Designing a minibinder for a YjfI family protein

The target is a YjfI family protein from Delftia, possibly a single domain of it. The site spans several strands, their connecting loops, and a helix with the tail that follows it.

The target sequence is: MDNSRQAYRDIHALAGDLQQSALVQGGRLHIEVLEGADASLLVSLPEFGDLPVHVALSGDQLVVEAFLWPADQVHDRAGLNEQMLRLQKLFPFTTMALEPQAHGGEGYVMFAALHASSSEGDIIAEILTLADSVIQATEALAHYLTPVPAPASASASAQA

The starting binder, 64 residues long, is: MRRYRSSPRSRRLQRRALDNGYNIQPLPDGTYNVFAIDEDGKYSFAKMDDDELLDWLEREFLGD

Predicted starting complex, target first:
Amino acid sequence: MDNSRQAYRDIHALAGDLQQSALVQGGRLHIEVLEGADASLLVSLPEFGDLPVHVALSGDQLVVEAFLWPADQVHDRAGLNEQMLRLQKLFPFTTMALEPQAHGGEGYVMFAALHASSSEGDIIAEILTLADSVIQATEALAHYLTPVPAPASASASAQA
Amino acid sequence: MRRYRSSPRSRRLQRRALDNGYNIQPLPDGTYNVFAIDEDGKYSFAKMDDDELLDWLEREFLGD
């Protein structure tokens, strides 16, 4: 017989639990189930500029993941990759990785894996830790991105 | 942490951007890196503040 706490086996069960949480009820997290062949959860974090965090079940693991930047916007990939490895110990609860993107090309992400039996509270804590780690990683590594021209509105200043 | 001025409207527009392959990365200084992908799978990159981001979202995704 199983113990009193069972693993999440269905992302909809996690979504239901999160909907009842104080953070979602208070508007500090927004969640949406993304349906498909393997349903997943999109978490939006208003306190982190509406950073999207994806949550999915993968066997006995629950994976939380956030996008960093596309690989083709990095002017020194070898330097960035080395720095990501050197900085990894500053983010002990997350992993930086390079992976294919659904819309094409490759992208850098940060992710973490939890056991599917993790409590709702531990899952929320990891989502928040991931979000904070993403913000810190962007600050530490932004100089590896292609220099950014100031974007313009649809006005004439866009031609400069 | 930085606070983005989040609303149901801005989140809906950001979801549309995400569905179309755009990624919006908030930064510690209260600005955003906006990564847009074209039909050939190539990204372009722009930095925006809050007002520029909301204006861009409304221009590109409100009418779709």
């Amino acid at each position: 017989m199983d113990n009193s706490r069972q693993a999440y086996r269905d992302i909809h069960a996690l979504a239901g639990d999160l909907q009842q949480s104080a953070l979602v009820q208070g508007g500090r997290l927004h969640i949406e189930v993304l349906e498909g062949a393997d349903a997943s959860l999109l978490v939006s974090l208003p306190e982190f500029g509406d950073l999207p965090v994806h949550v999915a079940l993968s066997g006995d693991q629950l994976v939380v993941e956030a996008f960093l930047w596309p690989a083709d916007q990095v002017h020194d990939r070898a330097g960035l990759n080395e720095q990501m490895l050197r900085l990894q110990k500053l983010f002990p609860f997350t992993t930086m990785a390079l992976e294919p993107q659904a819309h094409g090309g490759e992208g850098y992400v940060m992710f973490a894996a939890l056991h599917a039996s993790s409590s709702e509270g531990d899952i929320i804590a990891e989502i928040l830790t991931l979000a904070d780690s993403v913000i810190q990683a962007t600050e530490a590594l932004a100089h590896y991105l292609t220099p950014v021209p100031a974007p313009a509105s649809a006005s004439a200043s866009a031609q400069a | 942490m930085r606070r983005y001025r989040s609303s149901p409207r801005s989140r809906r527009l950001q979801r549309r951007a995400l569905d179309n392959g755009y990624n919006i990365q908030p930064l510690p200084d209260g600005t955003y890196n906006v990564f847009a992908i074209d039909e050939d799978g190539k990204y372009s990159f722009a930095k925006m503040d809050d007002d520029e981001l909301l204006d861009w979202l409304e221009r590109e995704f409100l009418g779709d």

Every structure and outcome here reflects how a prediction model sees the interface, and none comes from an experiment. Each mutant is compared with the parent, the best design up to that point. Mutations are always in the binder, and the residues they are said to touch are the target's.

What happens on changing tyrosine 4 to tryptophan and proline 28 to leucine? Both sit in loops, Tyr4 against the target's Gly49 and Asp50, and Pro28 against Ile135 and Glu139. Predicted affinity decreases sharply. The mutant cannot be placed on the target with confidence. Either larger side chain might crowd its neighbors, but the two effects cannot be separated.

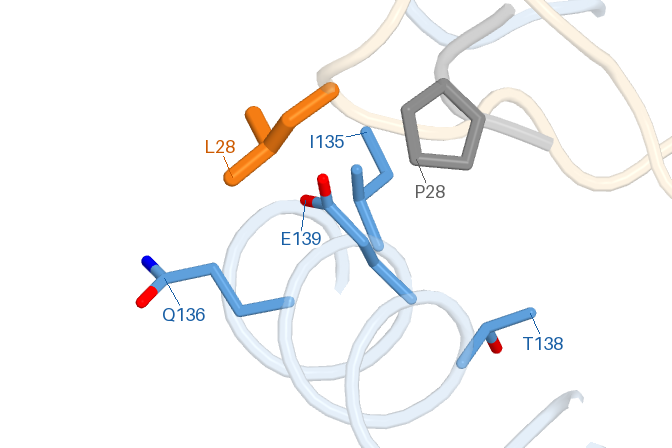
Proline 28 to leucine is shown near the target's Ile135 and Glu139, with the old side chain gray, the new one orange and target residues blue. Throughout, dashed lines are the polar contacts of just the one model drawn; only those that persist from model to model count as bonds in the text.

How does the binder fare with proline 28 to alanine and alanine 46 to tyrosine? Pro28 touches Ile135 and Glu139, while Ala46, in the third strand, has no lasting contact. Predicted affinity increases, and this mutant becomes the parent. Ala28 only grazes the old partners, but Tyr46 lies along the target's tail from Val148 to Pro151. An aromatic ring suits that nonpolar, proline-rich stretch, though either mutation could be responsible. The binder's Gln14 also gains a hydrogen bond to the backbone of the target's Gly49.

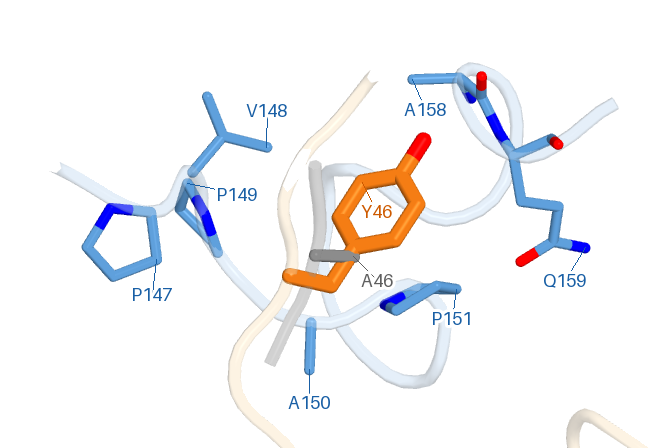
Alanine 46 to tyrosine is shown with the target's Pro147 through Pro151.

What follows from phenylalanine 35 to asparagine, together with glutamate 60 to valine? Phe35, in the second strand, rests against Trp69, Pro70 and Gln73. Glu60, in the second helix, makes no steady contact. There is a large decrease in predicted affinity, and no reliable binding arrangement emerges. A small polar amide is probably a poor substitute for a ring beside tryptophan and proline, although Val60 may contribute too.

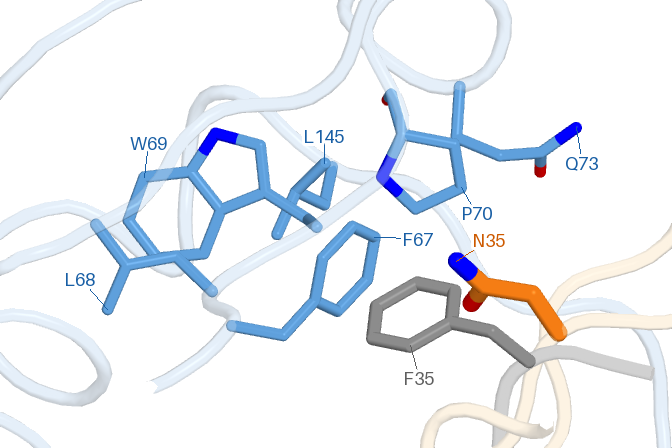
Phenylalanine 35 to asparagine is laid onto the parent's pose near the target's Trp69, Pro70 and Gln73.

What is the effect of proline 26 to isoleucine with phenylalanine 45 to isoleucine? Pro26, in the first strand, nestles among Phe48, Gly49, Leu51 and Ile135. Phe45, in the third, touches Gln73 and Leu145 through Pro147, and forms a backbone hydrogen bond with Val148. Predicted affinity decreases steeply, leaving the binder's position uncertain. Both replacements are hydrophobic, so the trouble may be shape, since isoleucine reproduces neither proline's compact ring nor phenylalanine's flat face.

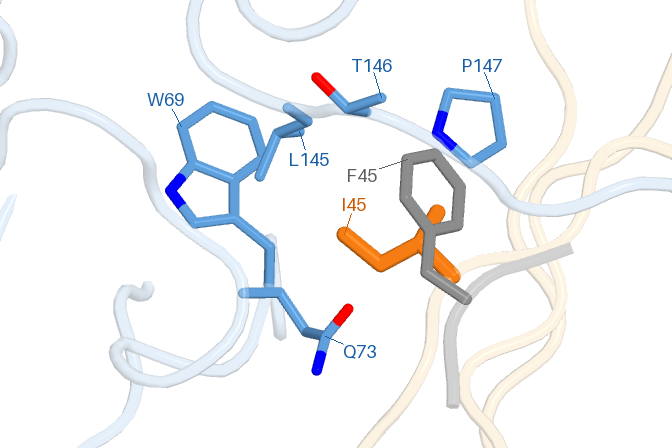
Phenylalanine 45 to isoleucine is overlaid on the parent's pose beside the target's Gln73 and Leu145 through Pro147.

What about leucine 18 to methionine and phenylalanine 35 to lysine? Leu18, on the first helix, meets Leu42 and Pro52, and Phe35 covers Trp69, Pro70 and Gln73. The pair brings a large decrease in predicted affinity, with no dependable picture of the complex. Putting a charge against the nonpolar Trp69 and Pro70 is a plausible cause, but Met18 cannot be cleared.

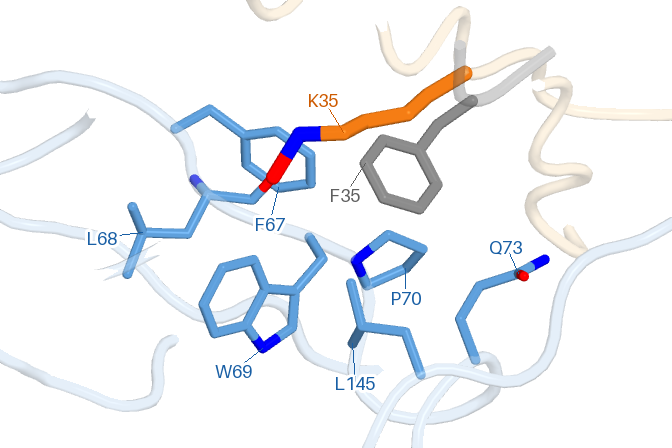
Phenylalanine 35 to lysine is shown near the target's Trp69, Pro70 and Gln73.

What does tyrosine 43 to leucine do on its own? This third-strand residue contacts Pro70, Asp72, Gln73 and His103. Its backbone hydrogen bonds to Gln73, and its side chain to Gln101 and His103. Predicted affinity decreases greatly, and the binder finds no convincing placement. Leucine has neither the ring nor the hydroxyl, and this partly polar patch probably makes use of that combination.

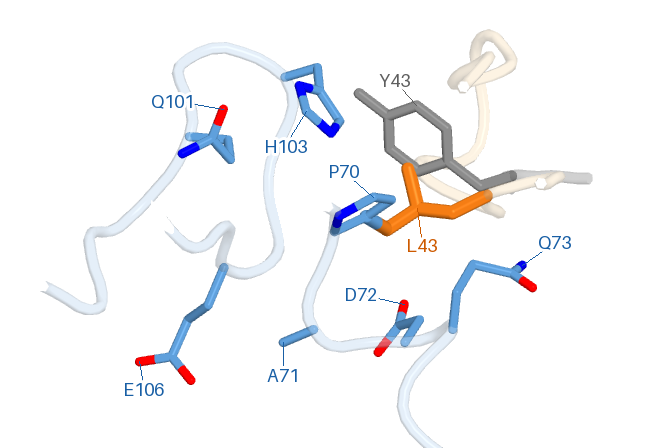
Tyrosine 43 to leucine is shown among the target's Pro70, Asp72, Gln73, Gln101 and His103.

How does glutamine 14 to lysine compare with the parent? From the first helix, Gln14 hydrogen bonds to the backbone of Gly49. Predicted affinity increases greatly, and the mutant is the new parent. Lys14 keeps that bond, lies against Asp50 and forms a salt bridge with it. The likely advantage is that one long, positive side chain serves both a backbone oxygen and the acid next door. Elsewhere, the backbone of the binder's Ala28 gains a hydrogen bond to the target's Glu139.

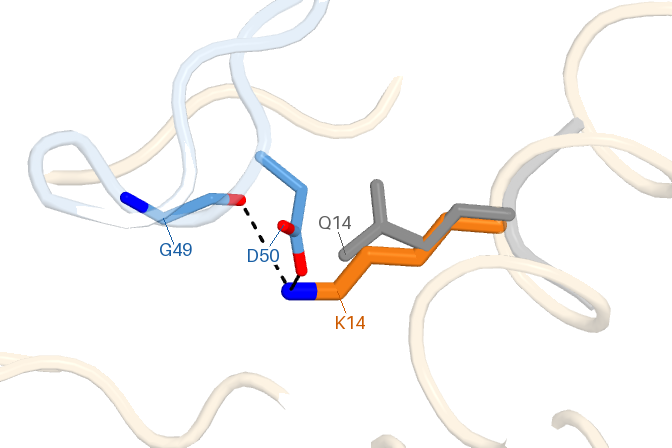
Glutamine 14 to lysine is shown with the target's Gly49 and Asp50.

Where do serine 6 to valine and phenylalanine 45 to isoleucine lead? Ser6, in the opening loop, touches Pro46 and hydrogen bonds to Asp50, while Phe45 runs along the target's tail. The result is a decrease in predicted affinity. Val6 touches Pro46, Gly49 and Asp50 but loses the hydrogen bond. Ile45 keeps only Gln73 and Leu145, giving up the backbone bond to Val148. Either loss could matter. Since Ile45 allows a defined complex here, the earlier collapse may owe more to replacing Pro26, although the parents differ.

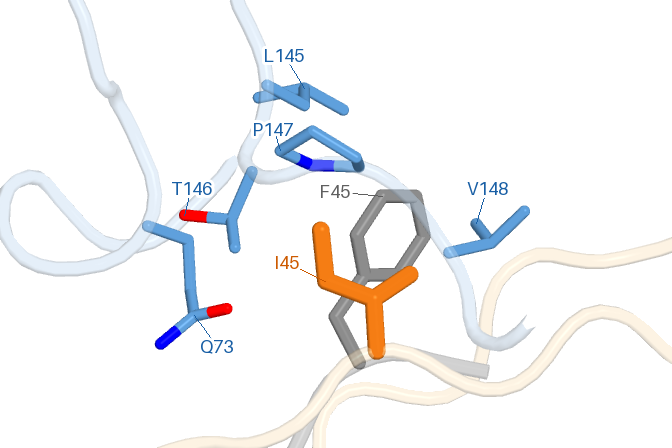
Phenylalanine 45 to isoleucine is shown with the target's Gln73 and Leu145 through Val148.

And what of phenylalanine 45 to arginine? The parent's ring touches Gln73 and Leu145 through Pro147, with its backbone bonded to Val148. Predicted affinity is essentially unchanged, so the parent stays. Arg45 lies against Leu145 and Val148, bonds to Gln73 through its own backbone, and hydrogen bonds to the backbone of Thr146. Its long stem and polar tip seem to offer an even trade for the ring, despite some contacts lost at the binder's Gln25 and Ala28.

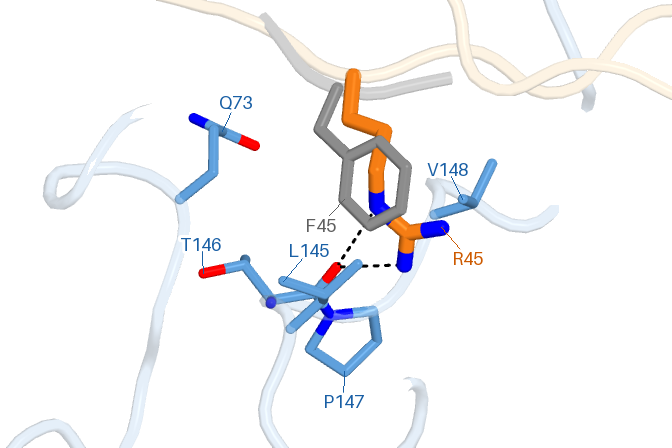
Phenylalanine 45 to arginine is shown beside the target's Gln73 and Leu145 through Val148.

What comes of isoleucine 24 to arginine? Ile24, in the first strand, only brushes Pro52. Predicted affinity decreases. Arg24 adds a hydrogen bond to the backbone of Asp50, while the binder's Pro26 loses touch with the target's Gly49. The contacts do not clearly explain the result, though another positive charge near the binder's Lys14 may be unwelcome.

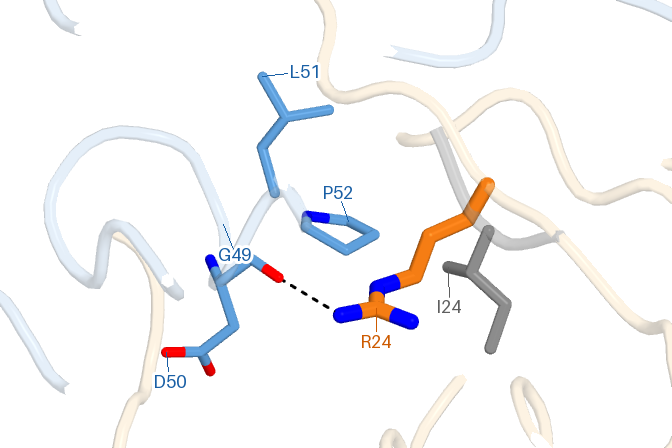
Isoleucine 24 to arginine is shown near the target's Gly49 through Pro52.

How does the interface respond to phenylalanine 35 to leucine? The ring spans Trp69, Pro70 and Gln73. This mutation decreases predicted affinity. Leu35 keeps Trp69 and reaches Leu145 but leaves the other two. The binder shifts, making new hydrogen bonds elsewhere while its Leu18 comes away from the target's Leu42 and Pro52. Being hydrophobic is apparently not enough here, and coverage of Pro70 may matter.

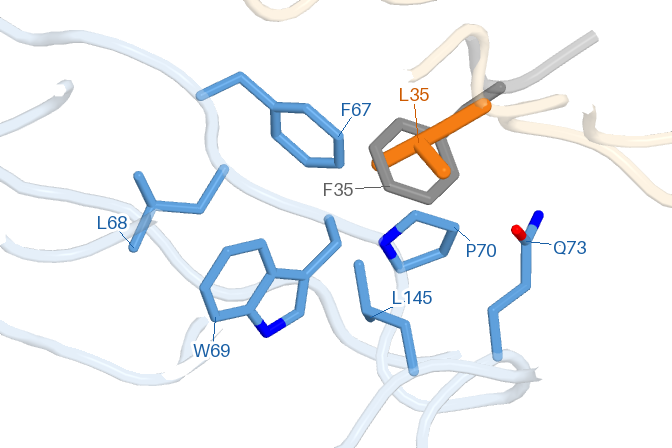
Phenylalanine 35 to leucine is shown with the target's Trp69, Pro70, Gln73 and Leu145.

What difference does arginine 15 to lysine make? Arg15, on the first helix, forms a salt bridge with Glu32 and leans on Leu42. Predicted affinity holds about level, and the parent is kept. Lys15 makes the same contacts, suggesting that either long, positive side chain serves.

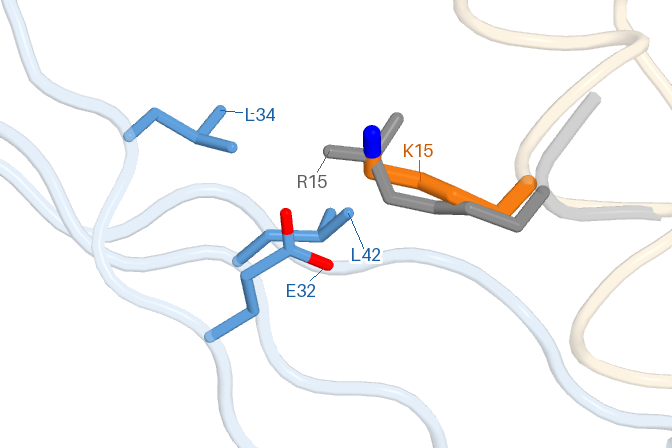
Arginine 15 to lysine is shown with the target's Glu32, Leu34 and Leu42.

What if serine 6 to arginine is paired with tyrosine 43 to phenylalanine? Ser6 touches Pro46 and hydrogen bonds to Asp50. Tyr43 lies against Pro70, Asp72 and Gln73 and hydrogen bonds to Gln101. Together the mutations decrease predicted affinity. Arg6 touches only Pro46, forming no salt bridge with Asp50. Phe43 keeps Pro70 and Gln73 and meets His103, but loses Asp72 and the bond to Gln101. Each mutation removes a hydroxyl, so either may be at fault. The milder result than with Leu43 hints that the ring itself is valuable.

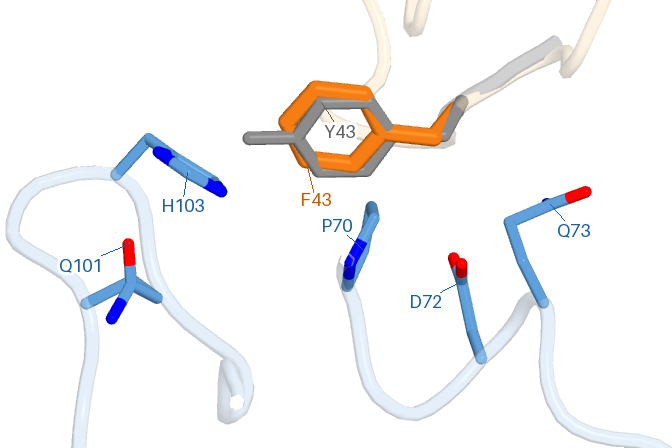
Tyrosine 43 to phenylalanine is shown among the target's Pro70, Asp72, Gln73, Gln101 and His103.

What do leucine 18 to phenylalanine and tyrosine 32 to phenylalanine bring? Leu18 touches Leu42 and Pro52, and Tyr32, in the second strand, touches Gly49. Predicted affinity decreases for the pair. Phe18 keeps Leu42 but trades Pro52 for His54, while Phe32 still meets Gly49. The larger ring may fit leucine's place poorly, though the missing hydroxyl at 32 could also count.

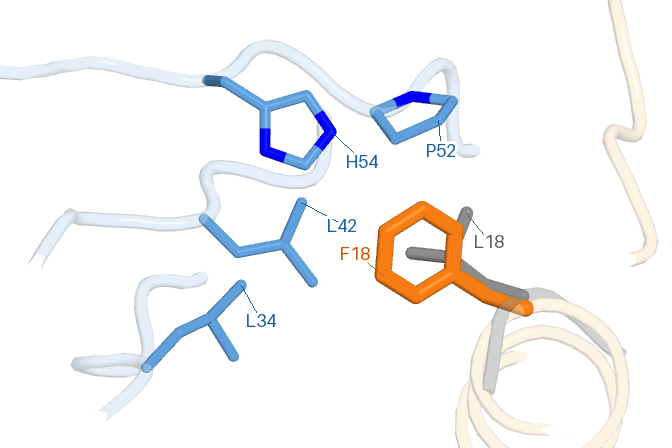
Leucine 18 to phenylalanine is shown near the target's Leu42, Pro52 and His54.

How do arginine 11 to tryptophan and phenylalanine 35 to methionine work out? Arg11, on the first helix, hydrogen bonds to His30 and touches Asp50, while Phe35 sits on Trp69, Pro70 and Gln73. Little changes in predicted affinity, and the parent remains. Trp11 loses the hydrogen bond but spreads over His30, Leu42, Ser44 and Asp50. Met35 reaches Phe67, Trp69 and Pro70. The binder shifts, and its Leu18 again loses its partners. Flexible methionine may cover this patch better than leucine does, or Trp11 may offset a loss.

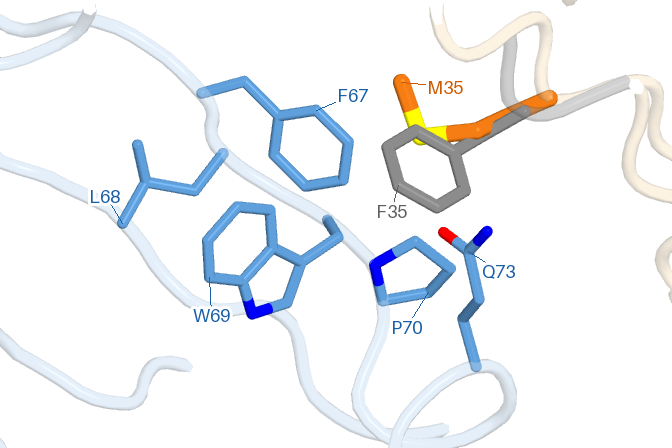
Phenylalanine 35 to methionine is shown with the target's Phe67, Trp69, Pro70 and Gln73.

What results from lysine 14 to glycine and serine 44 to tyrosine? Lys14 holds the Gly49 backbone and Asp50, whereas Ser44, in the third strand, scarcely reaches Gln73. Predicted affinity decreases sharply, and no trustworthy placement is found. Glycine removes the salt bridge and tends to weaken helices, which fits the earlier gain from lysine, but the bulk of Tyr44 may also interfere.

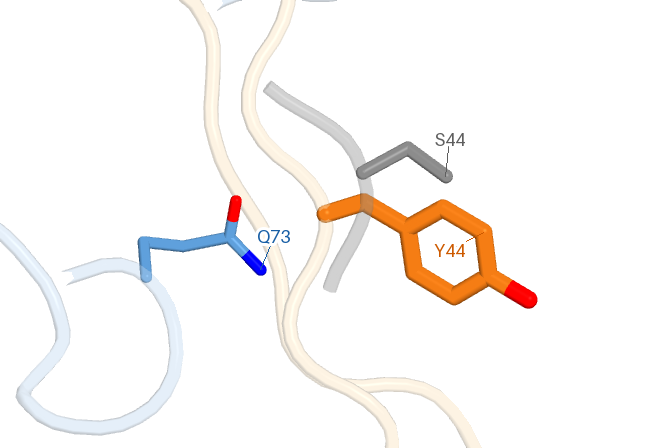
Serine 44 to tyrosine is laid onto the parent's pose near the target's Gln73.

What happens when phenylalanine 45 to arginine is combined with lysine 47 to isoleucine? Phe45 lies along the target's tail, and Lys47, in the same strand, touches Pro147. Predicted affinity increases, and the mutant replaces the parent. Arg45 makes the contacts it made alone, and Ile47 settles against Val148. Because Arg45 alone makes little difference to the same parent, the gain probably comes from Ile47, by itself or in concert with Arg45. A branched hydrophobic side chain is a natural partner for valine.

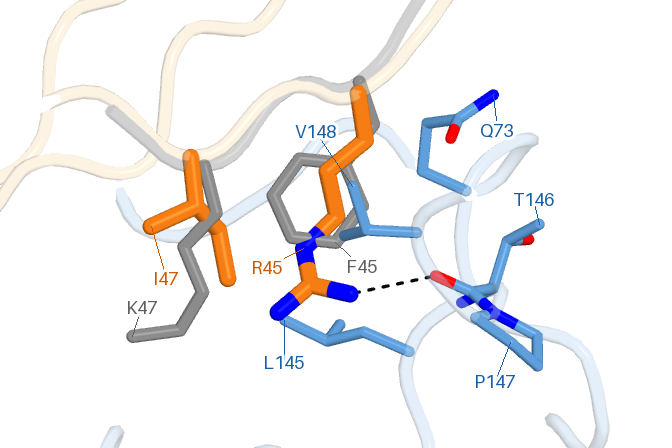
Phenylalanine 45 to arginine and lysine 47 to isoleucine are shown with the target's Gln73 and Leu145 through Val148.

This mutant is the best overall, carrying Lys14, Ala28, Arg45, Tyr46 and Ile47. Its predicted affinity is far above that of the start, and its interface is modelled with confidence, although Ala28 and Tyr46 no longer appear among its main contacts.

The final sequence is: MRRYRSSPRSRRLKRRALDNGYNIQPLADGTYNVFAIDEDGKYSRYIMDDDELLDWLEREFLGD

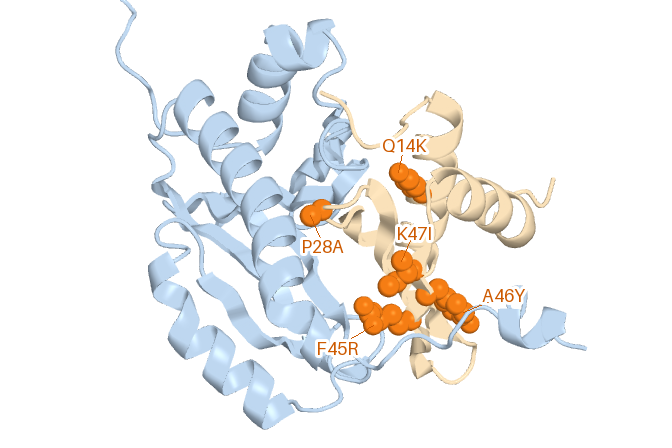
The final complex is shown with the target pale blue, the binder pale orange and the side chains that differ from the start as orange spheres.

The predictions favor a binder that meets the target's acids with well-placed partners: lysine at 14 for Asp50 and the Gly49 backbone, and arginine or lysine at 15 for Glu32. They also favor tyrosine at 43 for the patch around Pro70 and Gln73, and phenylalanine at 35 over Trp69 and Pro70, with methionine tolerated there alongside Trp11. Along the target's tail, position 45 accepts phenylalanine or arginine, and isoleucine at 47 suits Val148 in the company of Arg45.

On the weaker evidence of paired mutations, the predictions favor keeping serine at 6 beside Asp50, leucine at 18 against Leu42 and Pro52, and proline at 26 among Phe48, Leu51 and Ile135. They argue against leucine at 35 or 43, arginine at 24 and, less directly, polar or charged residues at 35 and glycine at 14. Positive charge appears useful where it actually reaches an acid, and a hydrophobic side chain where its shape matches the surface.